# Nanobody substitutions against a DUF5678 domain-containing protein

The site on this DUF5678 domain-containing protein posed a problem of mixed chemistry. Its helices, strands and loops presented aromatic and aliphatic side chains alongside acidic ones, so a binder had to cover nonpolar surface without stranding a charge away from water. All structures and binding effects described here were computed, and none was measured.

Target sequence: MKENMQNNLDLATMDSWYADHFEELLEKYAGKAIAVLNNEVVAVADTEQEADQLAREEHPNQVPLVLAIPTEEELVCLL

Starting nanobody (VHH) sequence: DVQLVESGGGLVQPGGSLRLSCAASESISSNTIMAWYRQGPGEQRELVAVILPLGIILYADSVKGRFTISRDNAKNMVYLLMSNLRPEDTAVYYCNRLDQSPWGQGTQVTVSS

Predicted starting complex, target first:
């Protein structure tokens, strides 16, 4: 239960972090996949599978949040 | 490769509603960016709605307040609920992942009085 409560807080903080940094992520990582731990990007790769693998190699006891970052071109009429 | 099949289109009167469905051939992660596009007669395909991870949703200005994108990961489904439809919403509607090139057949929506 203690681990689940801490993980829940981390996920809630991650939601806020993602929303607050979304435009920055578009600028820095367009077209890439990122792996996020503790509100930090810990891996960047061409695919989600690669980003996940890289993050788990450096942080083997943690589960990263893996996200594909669109390009601005893919979102053009919505930004 | 995940295959996506659009359905739910049809002929409706202006002011009507339709719900489009996008069925995925296998499980789609809740972190996958999913989108609806449309292509009207003689027009280029345009992005209509995007559902991003962690609850972020973006709409084209022309459909804000009338269309709602959603997903049901347990059913491998993405939906587009279209309300207060207008003749200019007439188009073939496509569902896609932003990182995928091939387009499905789409589903035709025709709004005509």

Residues were numbered sequentially along each chain, without an antibody numbering scheme, and all substitutions were in the binder. The starting design, which could not be placed reliably on the target, served as the first lead.

Variant 1. I33→T/V50→R was predicted to weaken binding relative to the starting design. It put a hydroxyl in CDR1 and a positive charge in CDR2, both at nonpolar positions. Neither design had a dependable pose, so the comparison was uncertain and no contact could explain it. The starting design was kept.

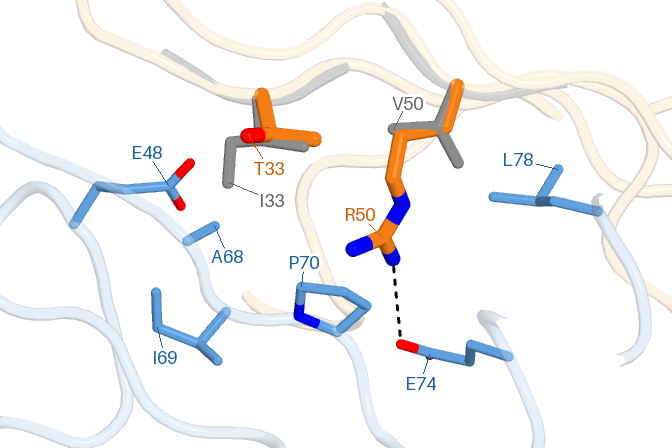
I33→T/V50→R near target P70, E74 and L78, with the old binder laid onto the new pose, old side chains gray, new ones orange and target residues blue. The close-ups each come from a single predicted structure, whose polar contacts are dashed; the discussion ignores those that don't recur across predictions.

Variant 2. I56→L/D99→N was predicted to strengthen binding, and became the current lead. A defined pose emerged, with L56 of CDR2 against target Y18 and F22, while N99 of CDR3 made no lasting contact. Leucine may have fitted those rings better than β-branched isoleucine, and removing a negative charge may have helped near an acidic target. The two effects could not be separated.

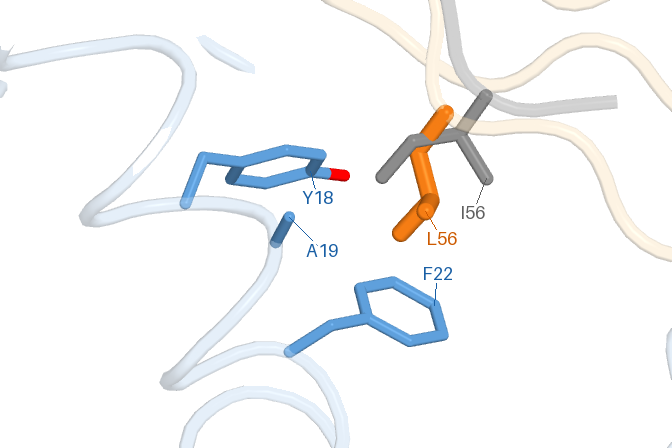
I56→L beside target Y18, A19 and F22.

Variant 3. N31→T/L58→F sharply weakened predicted binding and was discarded. In the current lead, N31 of CDR1 had grazed the target strand at L65, V66 and L67, and L58 of CDR2 had rested on target L78. The variant had no reliable pose. A rigid ring may have fitted poorly where leucine had been, although either substitution could have been responsible.

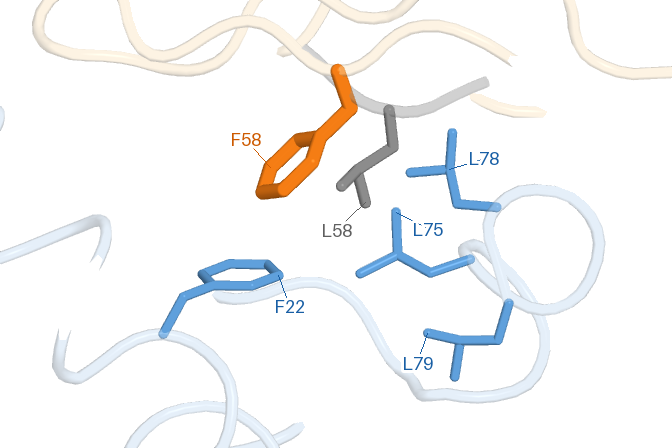
L58→F with target F22, L75, L78 and L79.

Variant 4. With L54→W/L98→T, binding was predicted to weaken, and the current lead stood. L54 of CDR2 had nestled among target M14, D15, Y18 and L65, while L98 of CDR3 had covered target P70 and E74. Altering both nonpolar contacts, one to a broad indole and the other to a short polar group, left the placement uncertain.

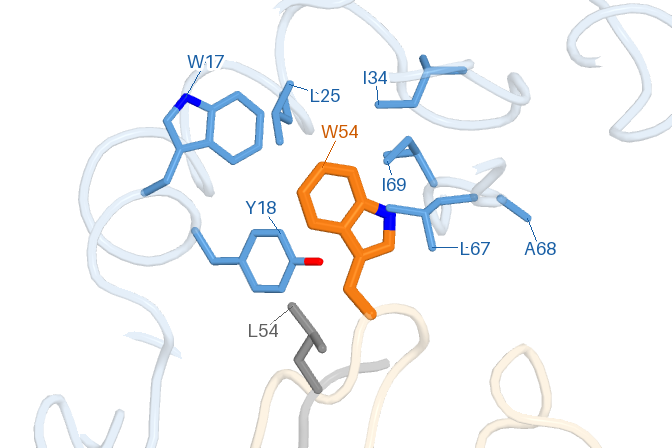
L54→W with target W17, Y18 and L67.

Variant 5. N31→V/I33→L brought a large predicted weakening and was dropped. Binder N31 had brushed the target strand and I33 had lain against target P70, but the variant could not be positioned with confidence. Both new side chains were nonpolar, so added hydrophobicity in CDR1 was apparently not sufficient.

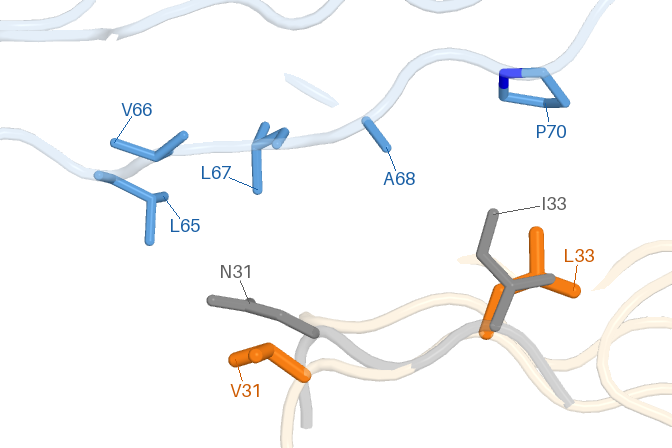
N31→V/I33→L near target L65, V66, L67 and P70, with the variant laid onto the earlier design's pose.

Variant 6. P53→A/L54→G was predicted to weaken binding severely and was not retained. Binder P53 had met target Y18 and L67, next to the patch filled by L54. The substitutions removed nonpolar surface and freed the CDR2 backbone, either of which could explain why no clear pose remained.

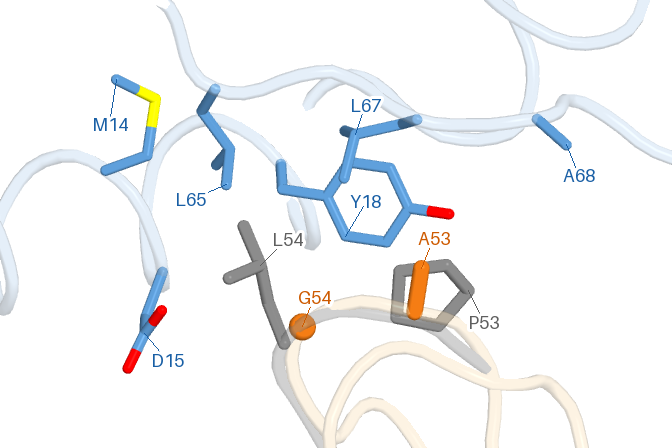
P53→A/L54→G near target M14, Y18, L65 and L67, with the variant laid onto the earlier design's pose.

Variant 7. S30→I/N31→T strengthened predicted binding, and both substitutions entered the current lead. In CDR1, S30 had made no persistent contact, whereas I30 lightly touched target L11. T31 settled against target L67, which N31 had only skimmed, plausibly helped by threonine's methyl group. Its presence here shifted suspicion in variant 3 toward L58→F, though I30 might also have changed how threonine was accommodated.

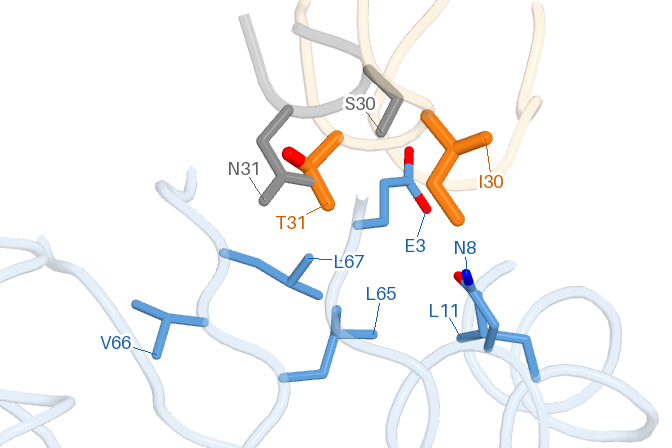
S30→I/N31→T with target L11, L65, V66 and L67.

Variant 8. For P53→L/L54→K, the prediction was much weaker binding, so the current lead was unchanged. Binder P53 had leaned on target Y18, and L54 had occupied its mostly nonpolar patch. Lysine could in principle have paired with target D15, but no trustworthy pose formed. Burying a charge or losing proline's backbone constraint may have outweighed any such attraction.

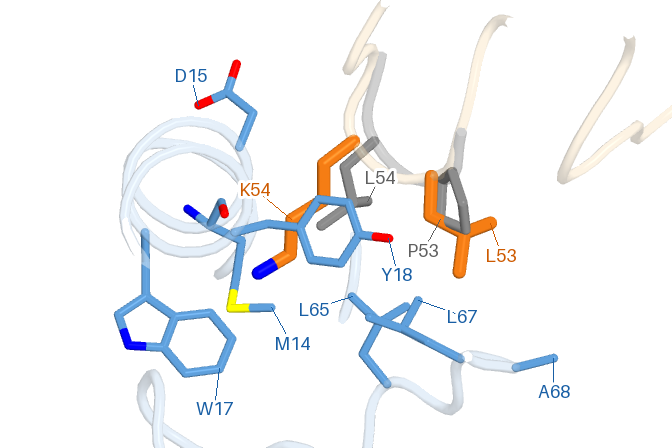
P53→L/L54→K near target D15, Y18, L65 and L67, with the variant laid onto the earlier design's pose.

Variant 9. L52→M/Y59→F was predicted to weaken binding greatly and was set aside. Within CDR2, L52 had pressed against target F22, and Y59 had just reached target L78. The variant's placement was unresolved. A more flexible chain and a missing hydroxyl were modest changes, and the contacts did not explain so large an effect.

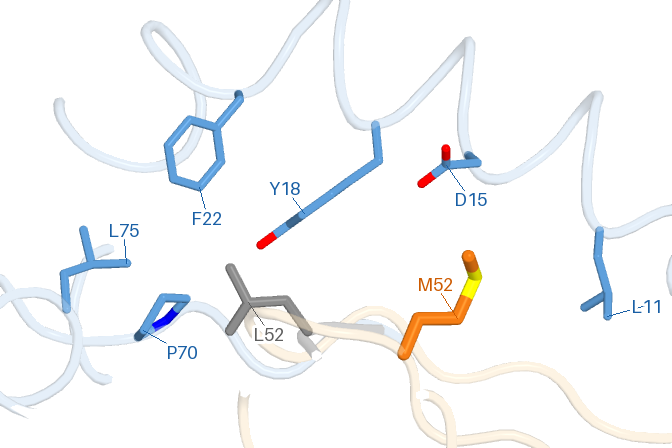
L52→M with target Y18, F22 and L75.

Variant 10. T31→E/L54→Y left predicted binding far weaker and was rejected. Binder T31 had contacted target L67, and L54 the patch around target Y18. The pair brought a carboxylate and a phenolic hydroxyl toward largely nonpolar surface, a possible reason why no credible pose was found.

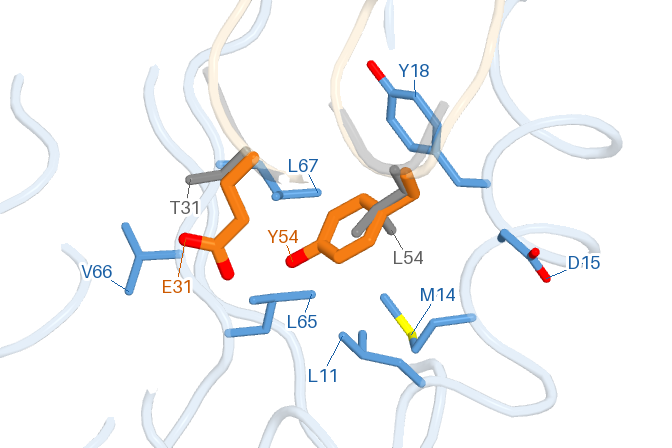
T31→E/L54→Y near target Y18, L65 and L67, with the variant laid onto the earlier design's pose.

Variant 11. T32→D/G55→N was predicted to strengthen binding and was carried forward as the current lead. Neither position 32 in CDR1 nor position 55 in CDR2 engaged the target consistently, before or after. Elsewhere, binder N99 gained contact with target E74. The effect may have been indirect, since aspartate and asparagine often stabilize turns, but the contacts did not establish a cause.

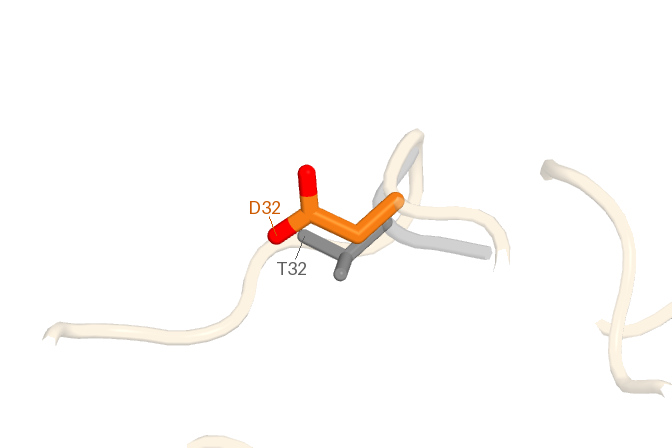
T32→D, with no target residue close enough to be drawn.

Variant 12. Binding was predicted to weaken with Y59→R/L98→M, which was not adopted. Binder R59 glanced off target L78 much as tyrosine had. L98 had spanned target P70, E74 and L75, but M98 kept only E74, and binder N99 lost its own contact with that glutamate. This suggested that leucine's branched tip covered the patch better than a linear chain.

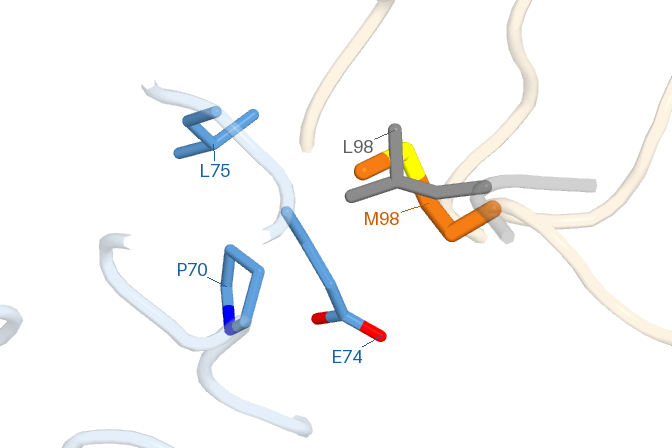
L98→M with target P70, E74 and L75.

Variant 13. P53→E/L54→I caused a steep drop in predicted binding, and the current lead remained. Binder P53 had sat against target Y18 and L67, a poor environment for a carboxylate, and isoleucine moved the branch point of L54 toward the backbone. No reliable pose survived, and the blame could not be divided.

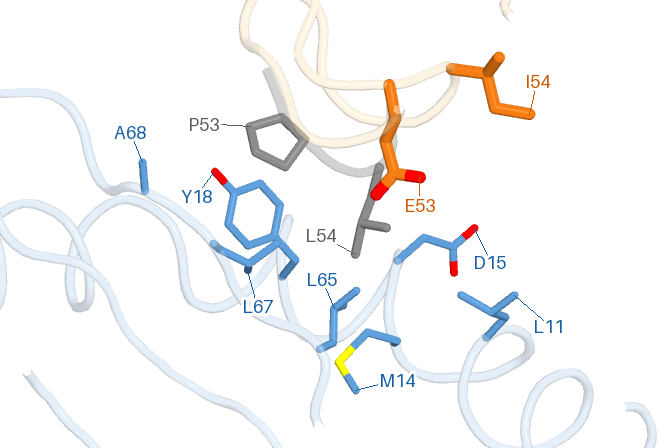
P53→E/L54→I near target M14, Y18, L65 and L67, with the variant laid onto the earlier design's pose.

Variant 14. L54→F/Q100→G left predicted binding essentially unchanged and did not displace the current lead. Binder F54 kept leucine's contacts with target M14, D15, Y18 and L65, and position 100 in CDR3 stayed disengaged. Binder V50 also reached target L75, and L58 reached target F22, with no net benefit. Position 54 could therefore apparently hold an aromatic ring, so bulk alone was an inadequate explanation for earlier losses.

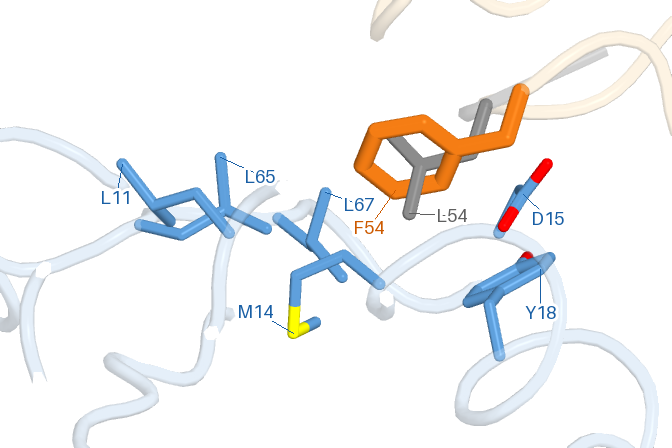
L54→F with target M14, D15, Y18 and L65.

Variant 15. L58→T/L98→A was predicted to weaken binding markedly and was discarded. Binder L58 had covered target L78, and L98 had covered target P70, E74 and L75. The shorter replacements probably could not reach across these patches, consistent with the loss of a defined pose.

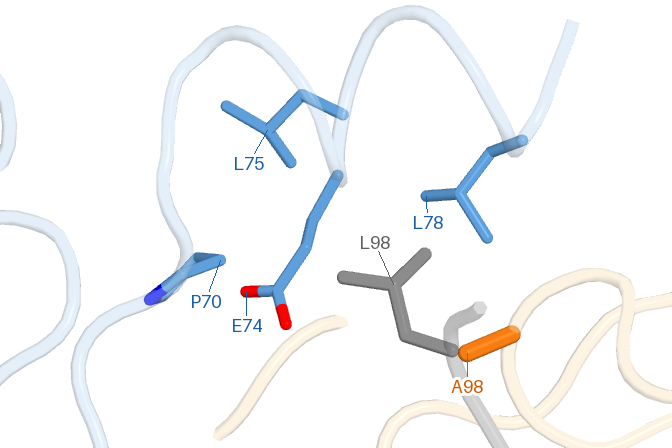
L98→A with target P70, E74, L75 and L78.

Variant 16. With I33→S/L52→I, predicted binding weakened substantially, and neither substitution was kept. Binder I33 had been in slight contact with target A68 and P70, while L52 had lain on target F22. The variant could not be placed securely. Serine gave up nonpolar surface, and isoleucine, like methionine before it, may have lacked the shape needed at position 52.

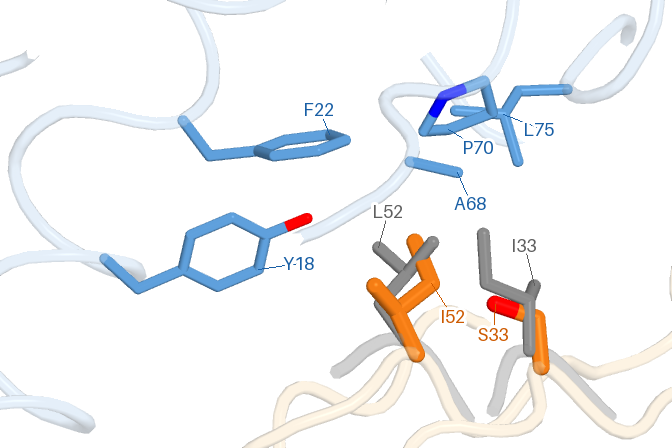
I33→S/L52→I with target Y18, F22, A68 and P70.

Variant 17. L54→Y/L98→I was predicted to bind much more weakly and was dropped. A pose persisted, but binder Y54 lost target Y18 while keeping M14, D15 and L65, and I98 lost target P70 while keeping E74 and L75. Since phenylalanine had been tolerated at position 54, tyrosine's hydroxyl may have been awkward there, though the altered branching at position 98 could have mattered as much.

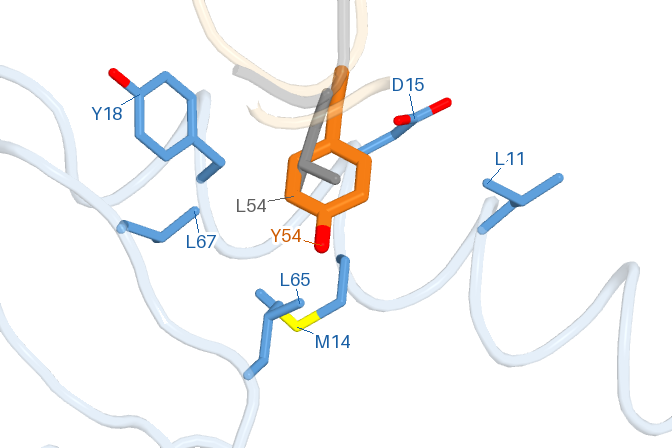
L54→Y with target M14, D15, Y18 and L65.

Variant 18. A large predicted weakening followed V50→I/L54→M, which was not retained. In CDR2, I50 added target L75 to valine's contact with L78, and M54 preserved leucine's partners. However, binder L98 lost target L75 and N99 lost target E74. The larger residue at position 50 may have crowded CDR3 away, although methionine's flexibility could also have carried a cost.

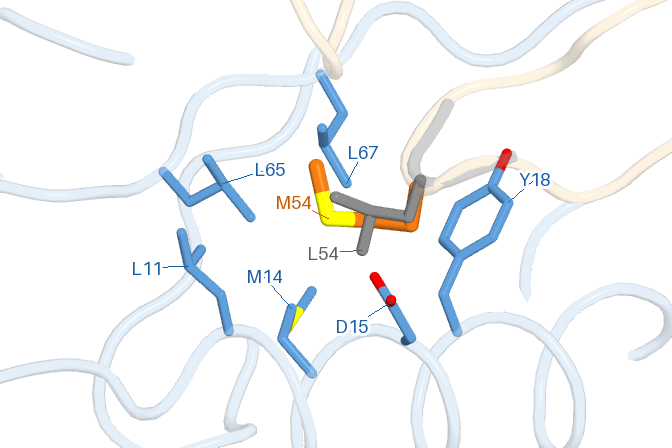
L54→M with target M14, D15, Y18 and L65.

Variant 19. L54→M/L58→P was predicted to weaken binding strongly, leaving the current lead in place. Neither the contacts of L54 around target Y18 nor that of L58 with target L78 could be traced, because the pose became uncertain. Methionine had allowed a pose in variant 18, which pointed tentatively to proline disturbing the binder strand at position 58.

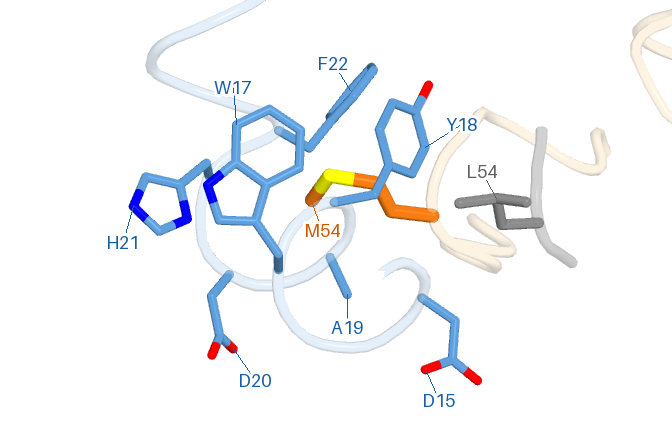
L54→M near target D15, Y18 and F22, with the variant laid onto the earlier design's pose.

The best design overall was variant 11, carrying S30→I/N31→T/T32→D/G55→N/I56→L/D99→N. It was predicted to bind far more strongly than the starting design, and its modelled interface was moderately confident.

Final sequence: DVQLVESGGGLVQPGGSLRLSCAASESISITDIMAWYRQGPGEQRELVAVILPLNLILYADSVKGRFTISRDNAKNMVYLLMSNLRPEDTAVYYCNRLNQSPWGQGTQVTVSS

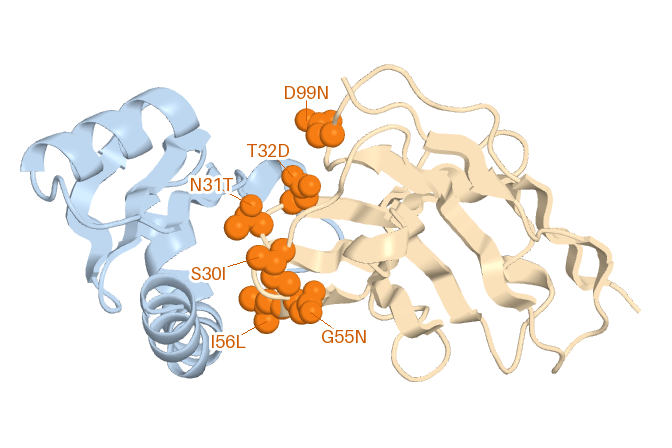
The whole final complex, with the target pale blue, the binder pale orange and side chains that differ from the start as orange spheres.

The predictions favored a largely nonpolar, closely fitted binding face centered on CDR2. Binder L52, P53, L54 and L56 covered the target's helical patch of M14, D15, Y18, A19 and F22, while P53, L54 and T31 met target L65 and L67 on the adjoining strand. On the other side, framework L47 with V50 and L58 gathered around target L78, with L47 also reaching L75. Binder L98 spanned target P70, E74 and L75, and neutral N99 lay against E74.

The favored side chains were leucine at binder positions 52, 56, 58 and 98, proline at 53, valine at 50, threonine at 31, and leucine or possibly phenylalanine at 54. Polar substitutions were accommodated at 32 and 55, away from direct contact. The predictions argued against putting charges into the nonpolar contacts, shortening the contacting leucines, or assuming that isoleucine and methionine could stand in for them. Because every variant changed two positions, these preferences remained inferences from paired substitutions.